Designing a minibinder against a Haloarcula RelE/ParE family toxin

The target is a type II toxin-antitoxin system RelE/ParE family toxin from Haloarcula, or possibly one domain of it.

Target sequence: MVGFEYSSRAVEWLETADKTAREQVRSKIEGIRSRSREPFYEPDHFLEPYTNSPYYKIKAGQYRLVVDWRKRDDGEDVFFVRTIGHRDGFYSP

Starting binder: SIEEFRRRMQEYVAEVLVDPDSGASAAELREFARLAIAANRDPGDPDKRRAFEDFAERLRREREARQQ

All structures and outcomes here are computed by a prediction model rather than measured, and real binding may differ.

1. The variant with Gln10Leu and Leu17Ile in the binder's first helix, plus Ala36Leu and Ile37Val in its second, is predicted to bind far more weakly than the incumbent, here the starting design. The model cannot place it reliably, so only the old contacts are known. Gln10 lies against target Glu5 and hydrogen-bonds to the backbone of target Tyr6, a bond that a leucine side chain cannot make. Leu17 covers target Val11, Leu14 and Glu15, Ala36 grazes target Val11, and Ile37 meets target Ser8. Any of the replacements could be responsible.

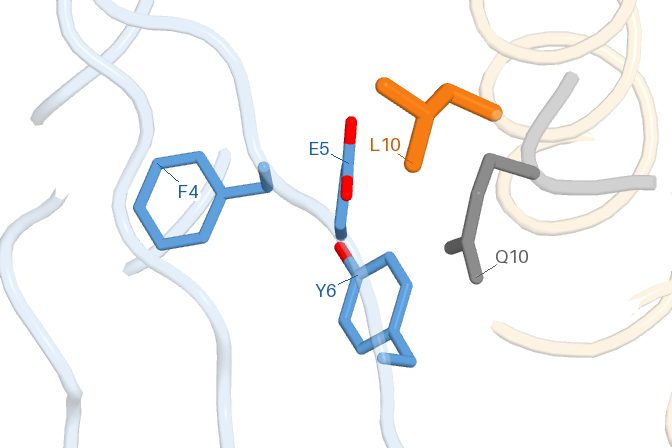
Gln10Leu beside target Phe4, Glu5 and Tyr6, with the old side chain gray, the new one orange and target residues blue, as in all close-ups. Dashes in these pictures mark polar contacts in a single prediction; only those that persist from model to model count as bonds in the text.

2. Against the incumbent, Ile37Tyr is predicted to leave a much poorer binder. Ile37, in the second helix, rests against target Ser8, and with tyrosine there no dependable pose emerges. The long, rigid ring probably does not fit where the helix approaches the target.

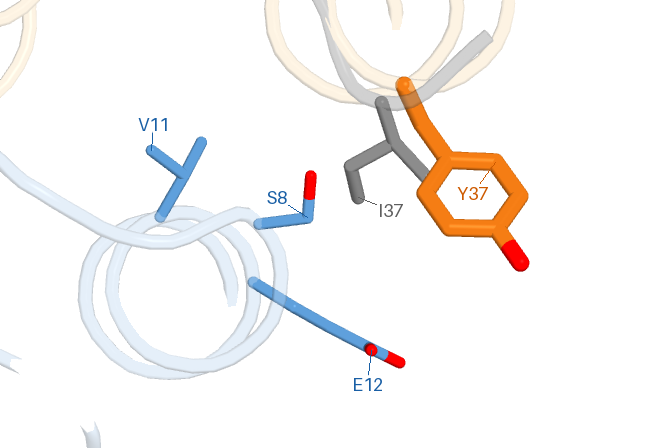
Ile37Tyr with target Ser8, Val11 and Glu12.

3. Ala33Lys, also in the second helix, likely loses heavily to the incumbent on predicted binding. Ala33 sits against target Glu15, so lysine might seem a natural charge partner, yet the complex becomes too uncertain to interpret. The likely lesson is that an alanine facing the target can mark a place with little spare room.

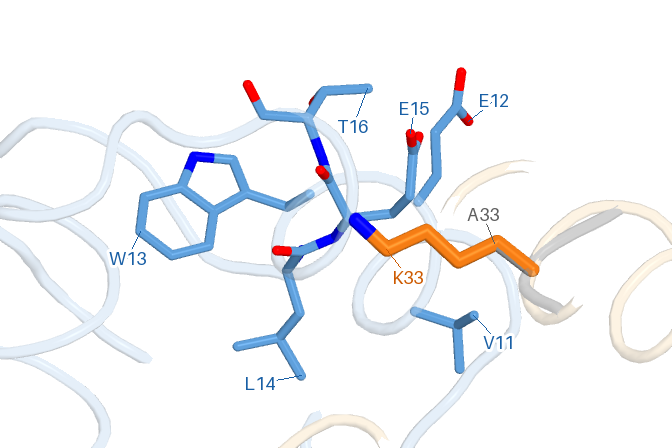
Ala33Lys, overlaid on the earlier design's pose, with target Val11 through Thr16.

4. The binder with Val13Ile, Ala36Tyr, Ile37Ala and Gln67Arg is expected to underperform the incumbent. In the first helix, Ile13 keeps valine's contacts with target Tyr6 and Val11. In the second, Tyr36 reaches target Ser8 and Val11 and hydrogen-bonds to the Tyr6 backbone, but Ala37 gives up isoleucine's contact with Ser8. Position 67, in the third helix, stays clear of the target. The backbones of binder Leu17 and Val18 also lose their hydrogen bonds to target Arg26. The new contacts of Tyr36 do not make up for whatever the combination costs.

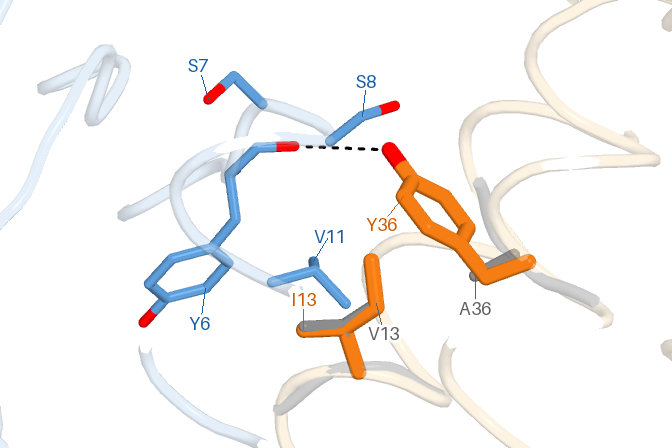
Val13Ile and Ala36Tyr with target Tyr6, Ser7, Ser8 and Val11.

5. The predicted binding of the Val13Ile, Asp19Asn variant surpasses the incumbent's. Ile13 again meets target Tyr6 and Val11, now with one more carbon than valine offers this hydrophobic patch. Loop residue 19 only brushes target Arg26, before and after losing its charge. Binder Val18 gains contact with target Leu14 and Arg26, and Gln10 with target Tyr6. The backbone bonds to Arg26 disappear here too, so they seem dispensable. Closer packing may explain the gain, though neither replacement is tested alone. Both are carried forward.

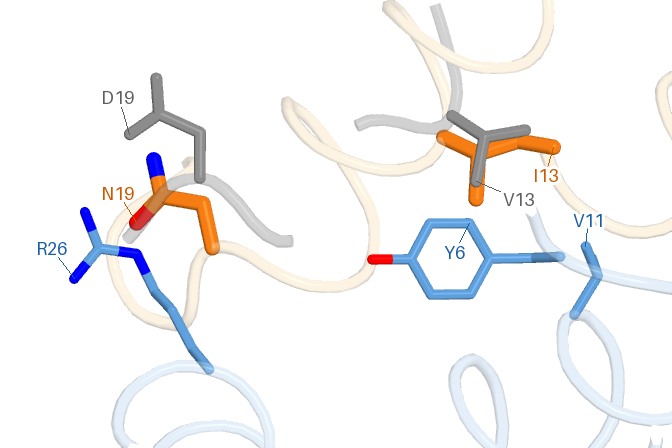
Val13Ile and Asp19Asn with target Tyr6, Val11 and Arg26.

6. Against the new incumbent, Leu29Arg is predicted to give a better binder. Leu29, in the second helix, hardly reaches target Glu15 and Arg22, and Arg29 puts a positive charge near Arg22, which does not explain a gain. The benefit may be indirect: binder Arg30 forms a salt bridge with target Glu15, and Ile37 reaches target Val11, although binder residues 10, 17 and 18 give up some packing. Arg29 is kept.

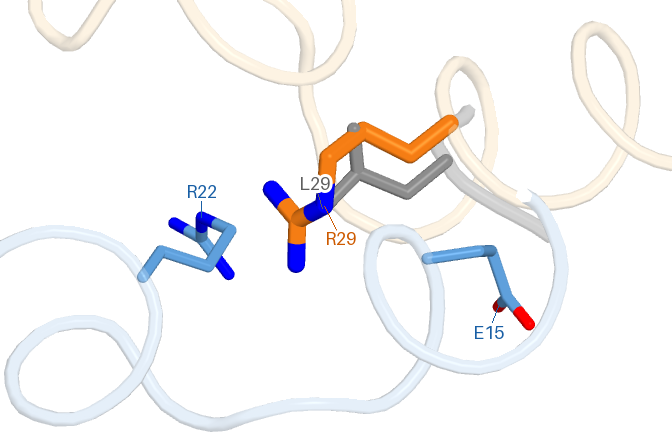
Leu29Arg with target Glu15 and Arg22.

7. Together, Met9Leu, Gln10Asn, Arg41Asp and Asp54Thr likely beat the incumbent on modelled binding. Asn10 is shorter than glutamine but retains the contact with target Glu5 and the bond to the Tyr6 backbone, and it also nestles against Tyr6. At position 41 in the second helix, arginine has no stable partner, whereas aspartate accepts a hydrogen bond from target Ser8. Positions 9 and 54, in the first and third helices, make no lasting contact. Binder Arg6, Val18 and Pro20 gain contact with target Glu5, Leu14 and Lys19 respectively, while Leu17 leaves target Val11 and the Arg30 salt bridge lapses. Credit cannot be divided yet, and all four replacements enter the incumbent.

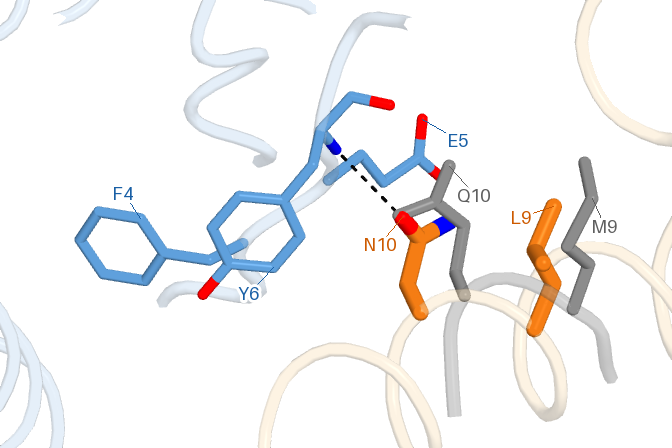
Gln10Asn and Met9Leu with target Phe4, Glu5 and Tyr6.

8. The binder with Leu17Ile and Val18Glu, late in the first helix, is predicted to fall short of the incumbent. Ile17 keeps target Leu14 but loses Glu15. Val18 fits among target Tyr6, Leu14 and Arg26. Glu18 instead hydrogen-bonds to Tyr6, touches Ile29 and forms salt bridges with Arg26 and Arg33, but it leaves Leu14 and approaches the like-charged Glu30. Taking water away from a carboxylate in a partly hydrophobic site may cost more than the salt bridges repay, though Ile17 could also contribute.

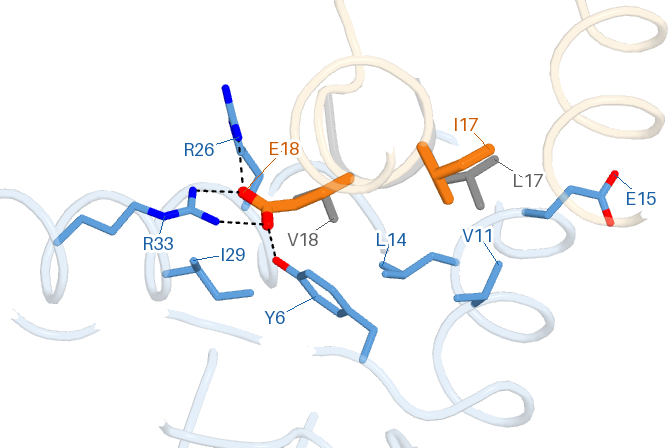
Val18Glu and Leu17Ile with target Tyr6, Leu14, Glu15, Arg26, Ile29 and Arg33.

9. The variant with Asn10Gln and Asp41Arg, which restore two starting residues, is computed to bind far less well than the incumbent. Gln10 still bonds to the backbone of target Tyr6 but no longer packs against that residue, and Arg41 drops the bond to target Ser8. Nearby, binder Arg6, Arg7 and Asn40 lose contacts with target Glu5, Arg72 and Tyr6 respectively. This suggests that position 10, position 41 or both drive the gain in variant 7.

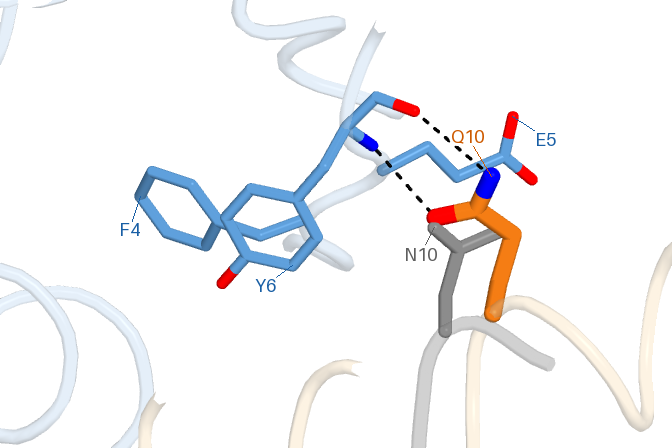
Asn10Gln with target Phe4, Glu5 and Tyr6.

10. Against the incumbent, Glu28Gln, Asn40Gly, Asp47Gly and Thr54Glu are predicted to leave binding about unchanged. Of these second- and third-helix positions, only 40 engages the target, and glycine removes its hydrogen bond to the backbone of target Tyr6. Binder Arg6 and Arg7 also lose packing with target Glu5 and Arg72. These contacts appear optional, unless another replacement compensates. The incumbent stays.

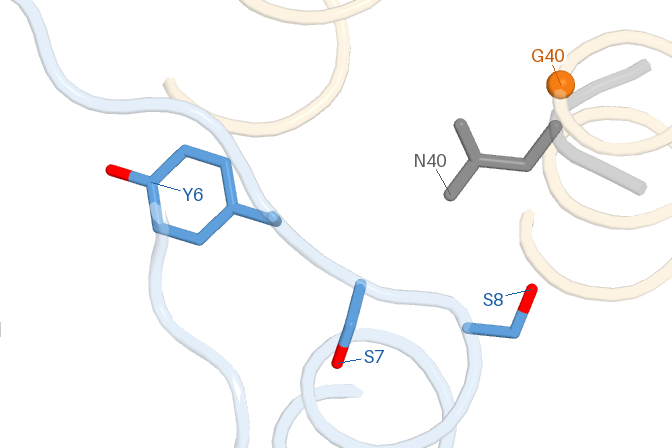
Asn40Gly with target Tyr6, Ser7 and Ser8.

11. Asp41His likely ties with the incumbent on predicted binding. Histidine merely skims target Ser8 where aspartate hydrogen-bonds to it, and binder Leu17 regains target Val11. The Ser8 bond thus seems expendable, which points toward position 10 in variant 9, although arginine at 41 could carry its own penalty. Asp41 remains.

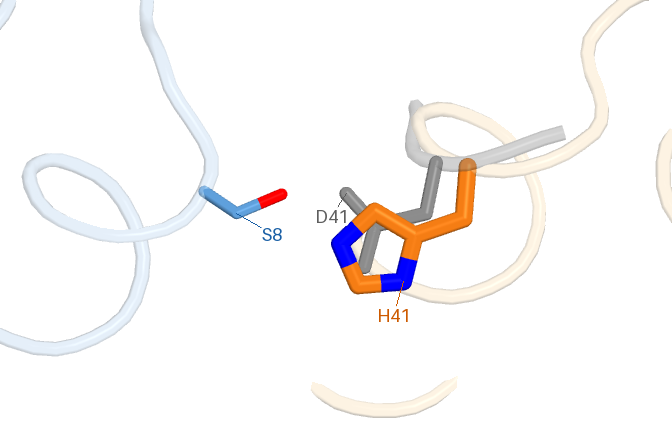
Asp41His with target Ser8.

12. The binder with Asn40Lys is expected to match the incumbent. Lysine preserves asparagine's bond to the backbone of target Tyr6 and adds contact with target Ser7, while neighboring Asp41 loses its bond to target Ser8. This part of the second helix appears tolerant, and the replacement is not kept.

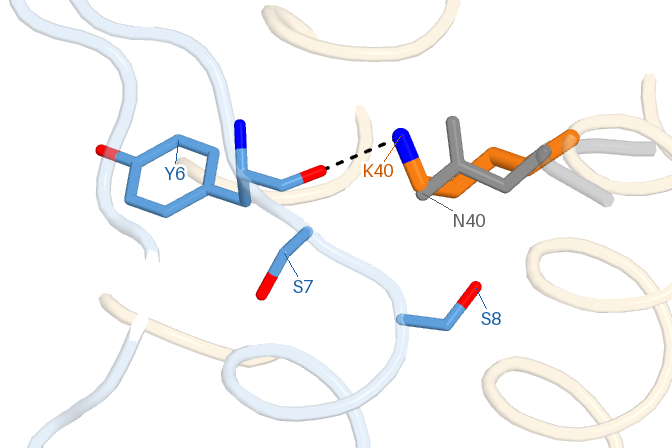
Asn40Lys with target Tyr6, Ser7 and Ser8.

13. The predicted binding of the Val18Tyr, Ala33Tyr variant falls far below the incumbent's. No trustworthy pose is found. Both replacements put a large ring where a small side chain meets the target: Val18 at target Tyr6, Leu14 and Arg26, and Ala33 at target Glu15. Crowding at 33 would agree with variant 3, but position 18 may share the blame.

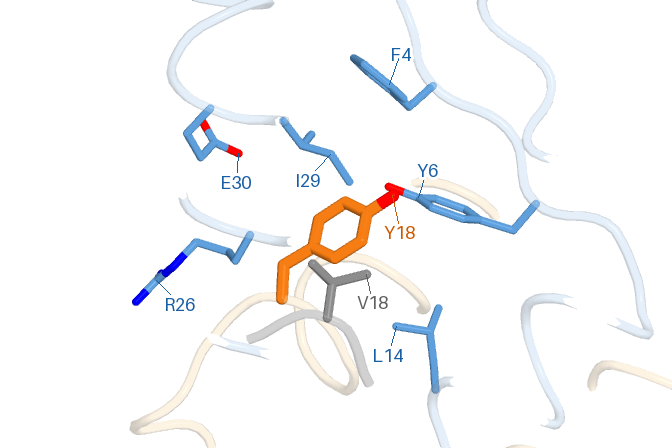
Val18Tyr, overlaid on the earlier design's pose, with target Tyr6, Leu14, Arg26 and Ile29.

14. Against the incumbent, Arg30Lys in the second helix is predicted to give an essentially unchanged binder. Arginine leans on target Glu15, while lysine keeps the charge but scarcely reaches it. In the binder's loop, Pro20 gains target Arg22 and Asp21 loses its salt bridge with target Lys19. Close contact from position 30 seems unnecessary, and Arg30 stays.

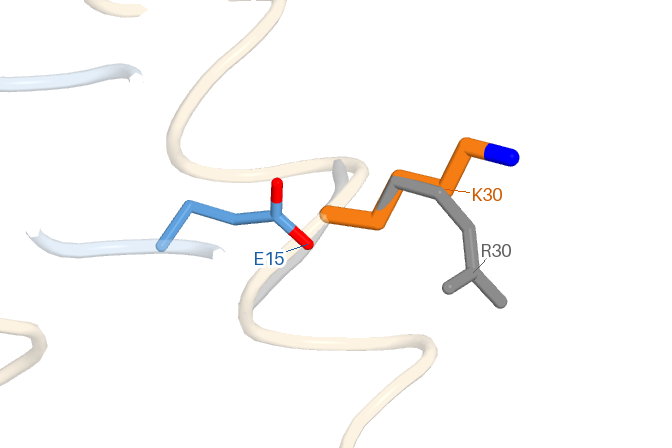
Arg30Lys with target Glu15.

15. Val18Trp with Pro20Asp likely loses to the incumbent on modelled binding. Trp18 keeps valine's partners, extends to target Arg22, Val25 and Ile29, and adds hydrogen bonds to Tyr6 and Arg26. Loop residue Pro20 lies against target Lys19, Glu23 and Arg26, whereas Asp20 forms salt bridges with Arg22 and Arg26 but sits near the negative Glu23. Farther away, binder Asn10 shifts its hydrogen bond from the backbone of target Tyr6 to that of Phe4, and Ile13 loses target Val11. The bulky indole may displace the first helix, or the loop may miss proline's rigidity.

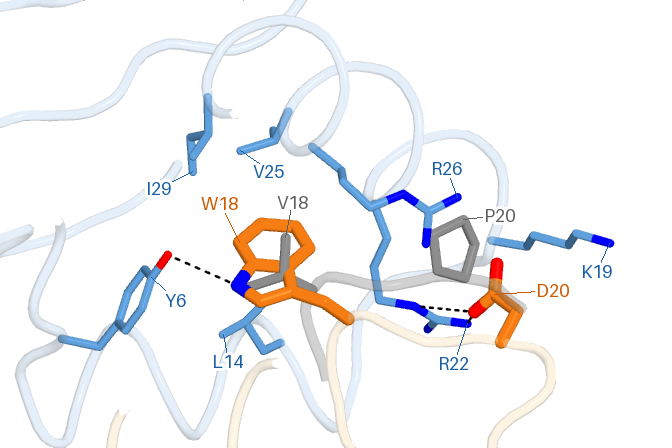
Val18Trp and Pro20Asp with target Tyr6, Leu14, Lys19, Arg22, Val25, Arg26 and Ile29.

16. The binder with Glu3Gln, Arg7Asp, Asp21Gln and Ile37Tyr is predicted to underperform the incumbent by a wide margin. Early in the first helix, Gln3 comes only just within reach of the target. Asp7 trades arginine's salt bridge with target Asp74 for one with Arg72, but lies near the like-charged target Glu5. In the loop, Gln21 gives up the salt bridge to target Lys19. Tyr37 retains target Ser8 but loses isoleucine's contacts with Val11 and Glu12. Given variant 2, Tyr37 is the leading suspect.

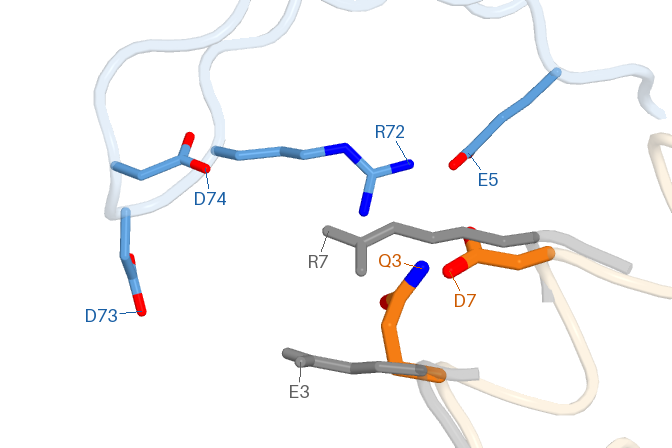
Arg7Asp and Glu3Gln with target Glu5, Arg72, Asp73 and Asp74.

17. The Asn10Trp, Asn40His variant's expected binding trails the incumbent's. Trp10 still lies against target Glu5 and Tyr6 and hydrogen-bonds to Glu5, while His40 only grazes the target. Neither keeps asparagine's bond to the Tyr6 backbone, and binder Arg6 and Arg7 lose their packing with target Glu5 and Arg72. Since position 40 tolerates glycine and lysine, Trp10 is the more probable cause.

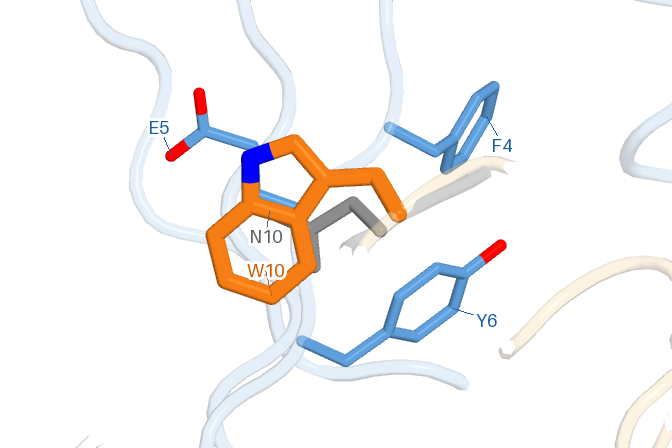
Asn10Trp with target Phe4, Glu5 and Tyr6.

18. Against the incumbent, Asn10Tyr and Leu17Lys are predicted to make a far poorer binder. The model settles on no reliable arrangement. Tyrosine may be too large for asparagine's place beside target Glu5 and Tyr6. Lysine could in principle pair with target Glu15, but it also brings a charge to leucine's hydrophobic contact with target Leu14. The two effects cannot be separated.

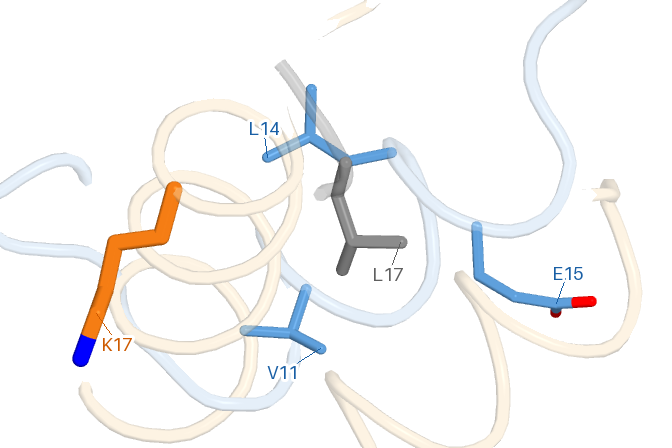
Leu17Lys, overlaid on the earlier design's pose, with target Val11, Leu14 and Glu15.

19. The combination of Arg7Leu, Asn10Asp, Ile37Met and Asp41Leu likely loses badly to the incumbent on predicted binding. Asp10 keeps asparagine's contacts, including the bond to the backbone of target Tyr6, but sets a negative charge beside target Glu5. Leu7 forfeits the salt bridge to target Asp74, Met37 loses target Glu12, and Leu41 leaves target Ser8. Repulsion at position 10 is plausible, though any of the others may contribute.

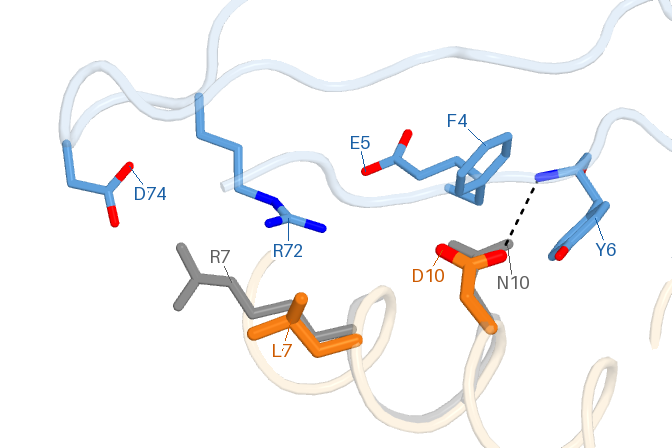
Asn10Asp and Arg7Leu with target Phe4, Glu5, Tyr6, Arg72 and Asp74.

The best design overall is variant 7, which carries Met9Leu, Gln10Asn, Val13Ile, Asp19Asn, Leu29Arg, Arg41Asp and Asp54Thr. It is predicted to bind far better than the starting design, and its interface is modelled with confidence.

Final binder: SIEEFRRRLNEYIAEVLVNPDSGASAAERREFARLAIAANDDPGDPDKRRAFETFAERLRREREARQQ

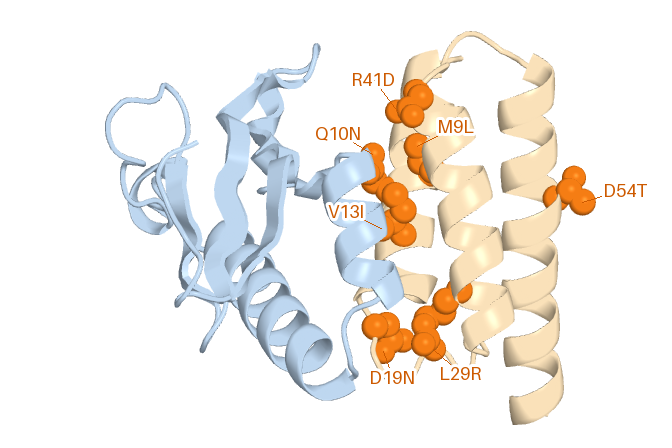
The final complex, with the target pale blue, the binder pale orange and side chains that differ from the start as orange spheres.

The predictions favor a binder whose first helix fits closely along the target. Position 10 appears to want a short, neutral amide, which bonds to the backbone of target Tyr6 without placing a charge beside Glu5. Medium-sized aliphatic side chains, Ile13, Leu17 and Val18, cover the target's hydrophobic patch of Tyr6, Val11 and Leu14. Binder Arg7 pairs with target Asp74, and Pro20 lies against target Lys19, Glu23 and Arg26. These preferences are inferred from variants with several replacements.

In the second helix, where single replacements give firmer evidence, the predictions favor a small residue at 33 against target Glu15, isoleucine at 37 against target Ser8, Val11 and Glu12, and arginine over leucine at 29, although that benefit lacks a clear mechanism. Positions 30, 40 and 41 tolerate some change. The replacements to avoid are lysine at 33 and tyrosine at 37 and, less certainly, large rings or charges at 10 and 18 and lysine at 17. On this target, added salt bridges and contacts are not enough to improve predicted binding, and the snug fit of modest side chains seems to matter more.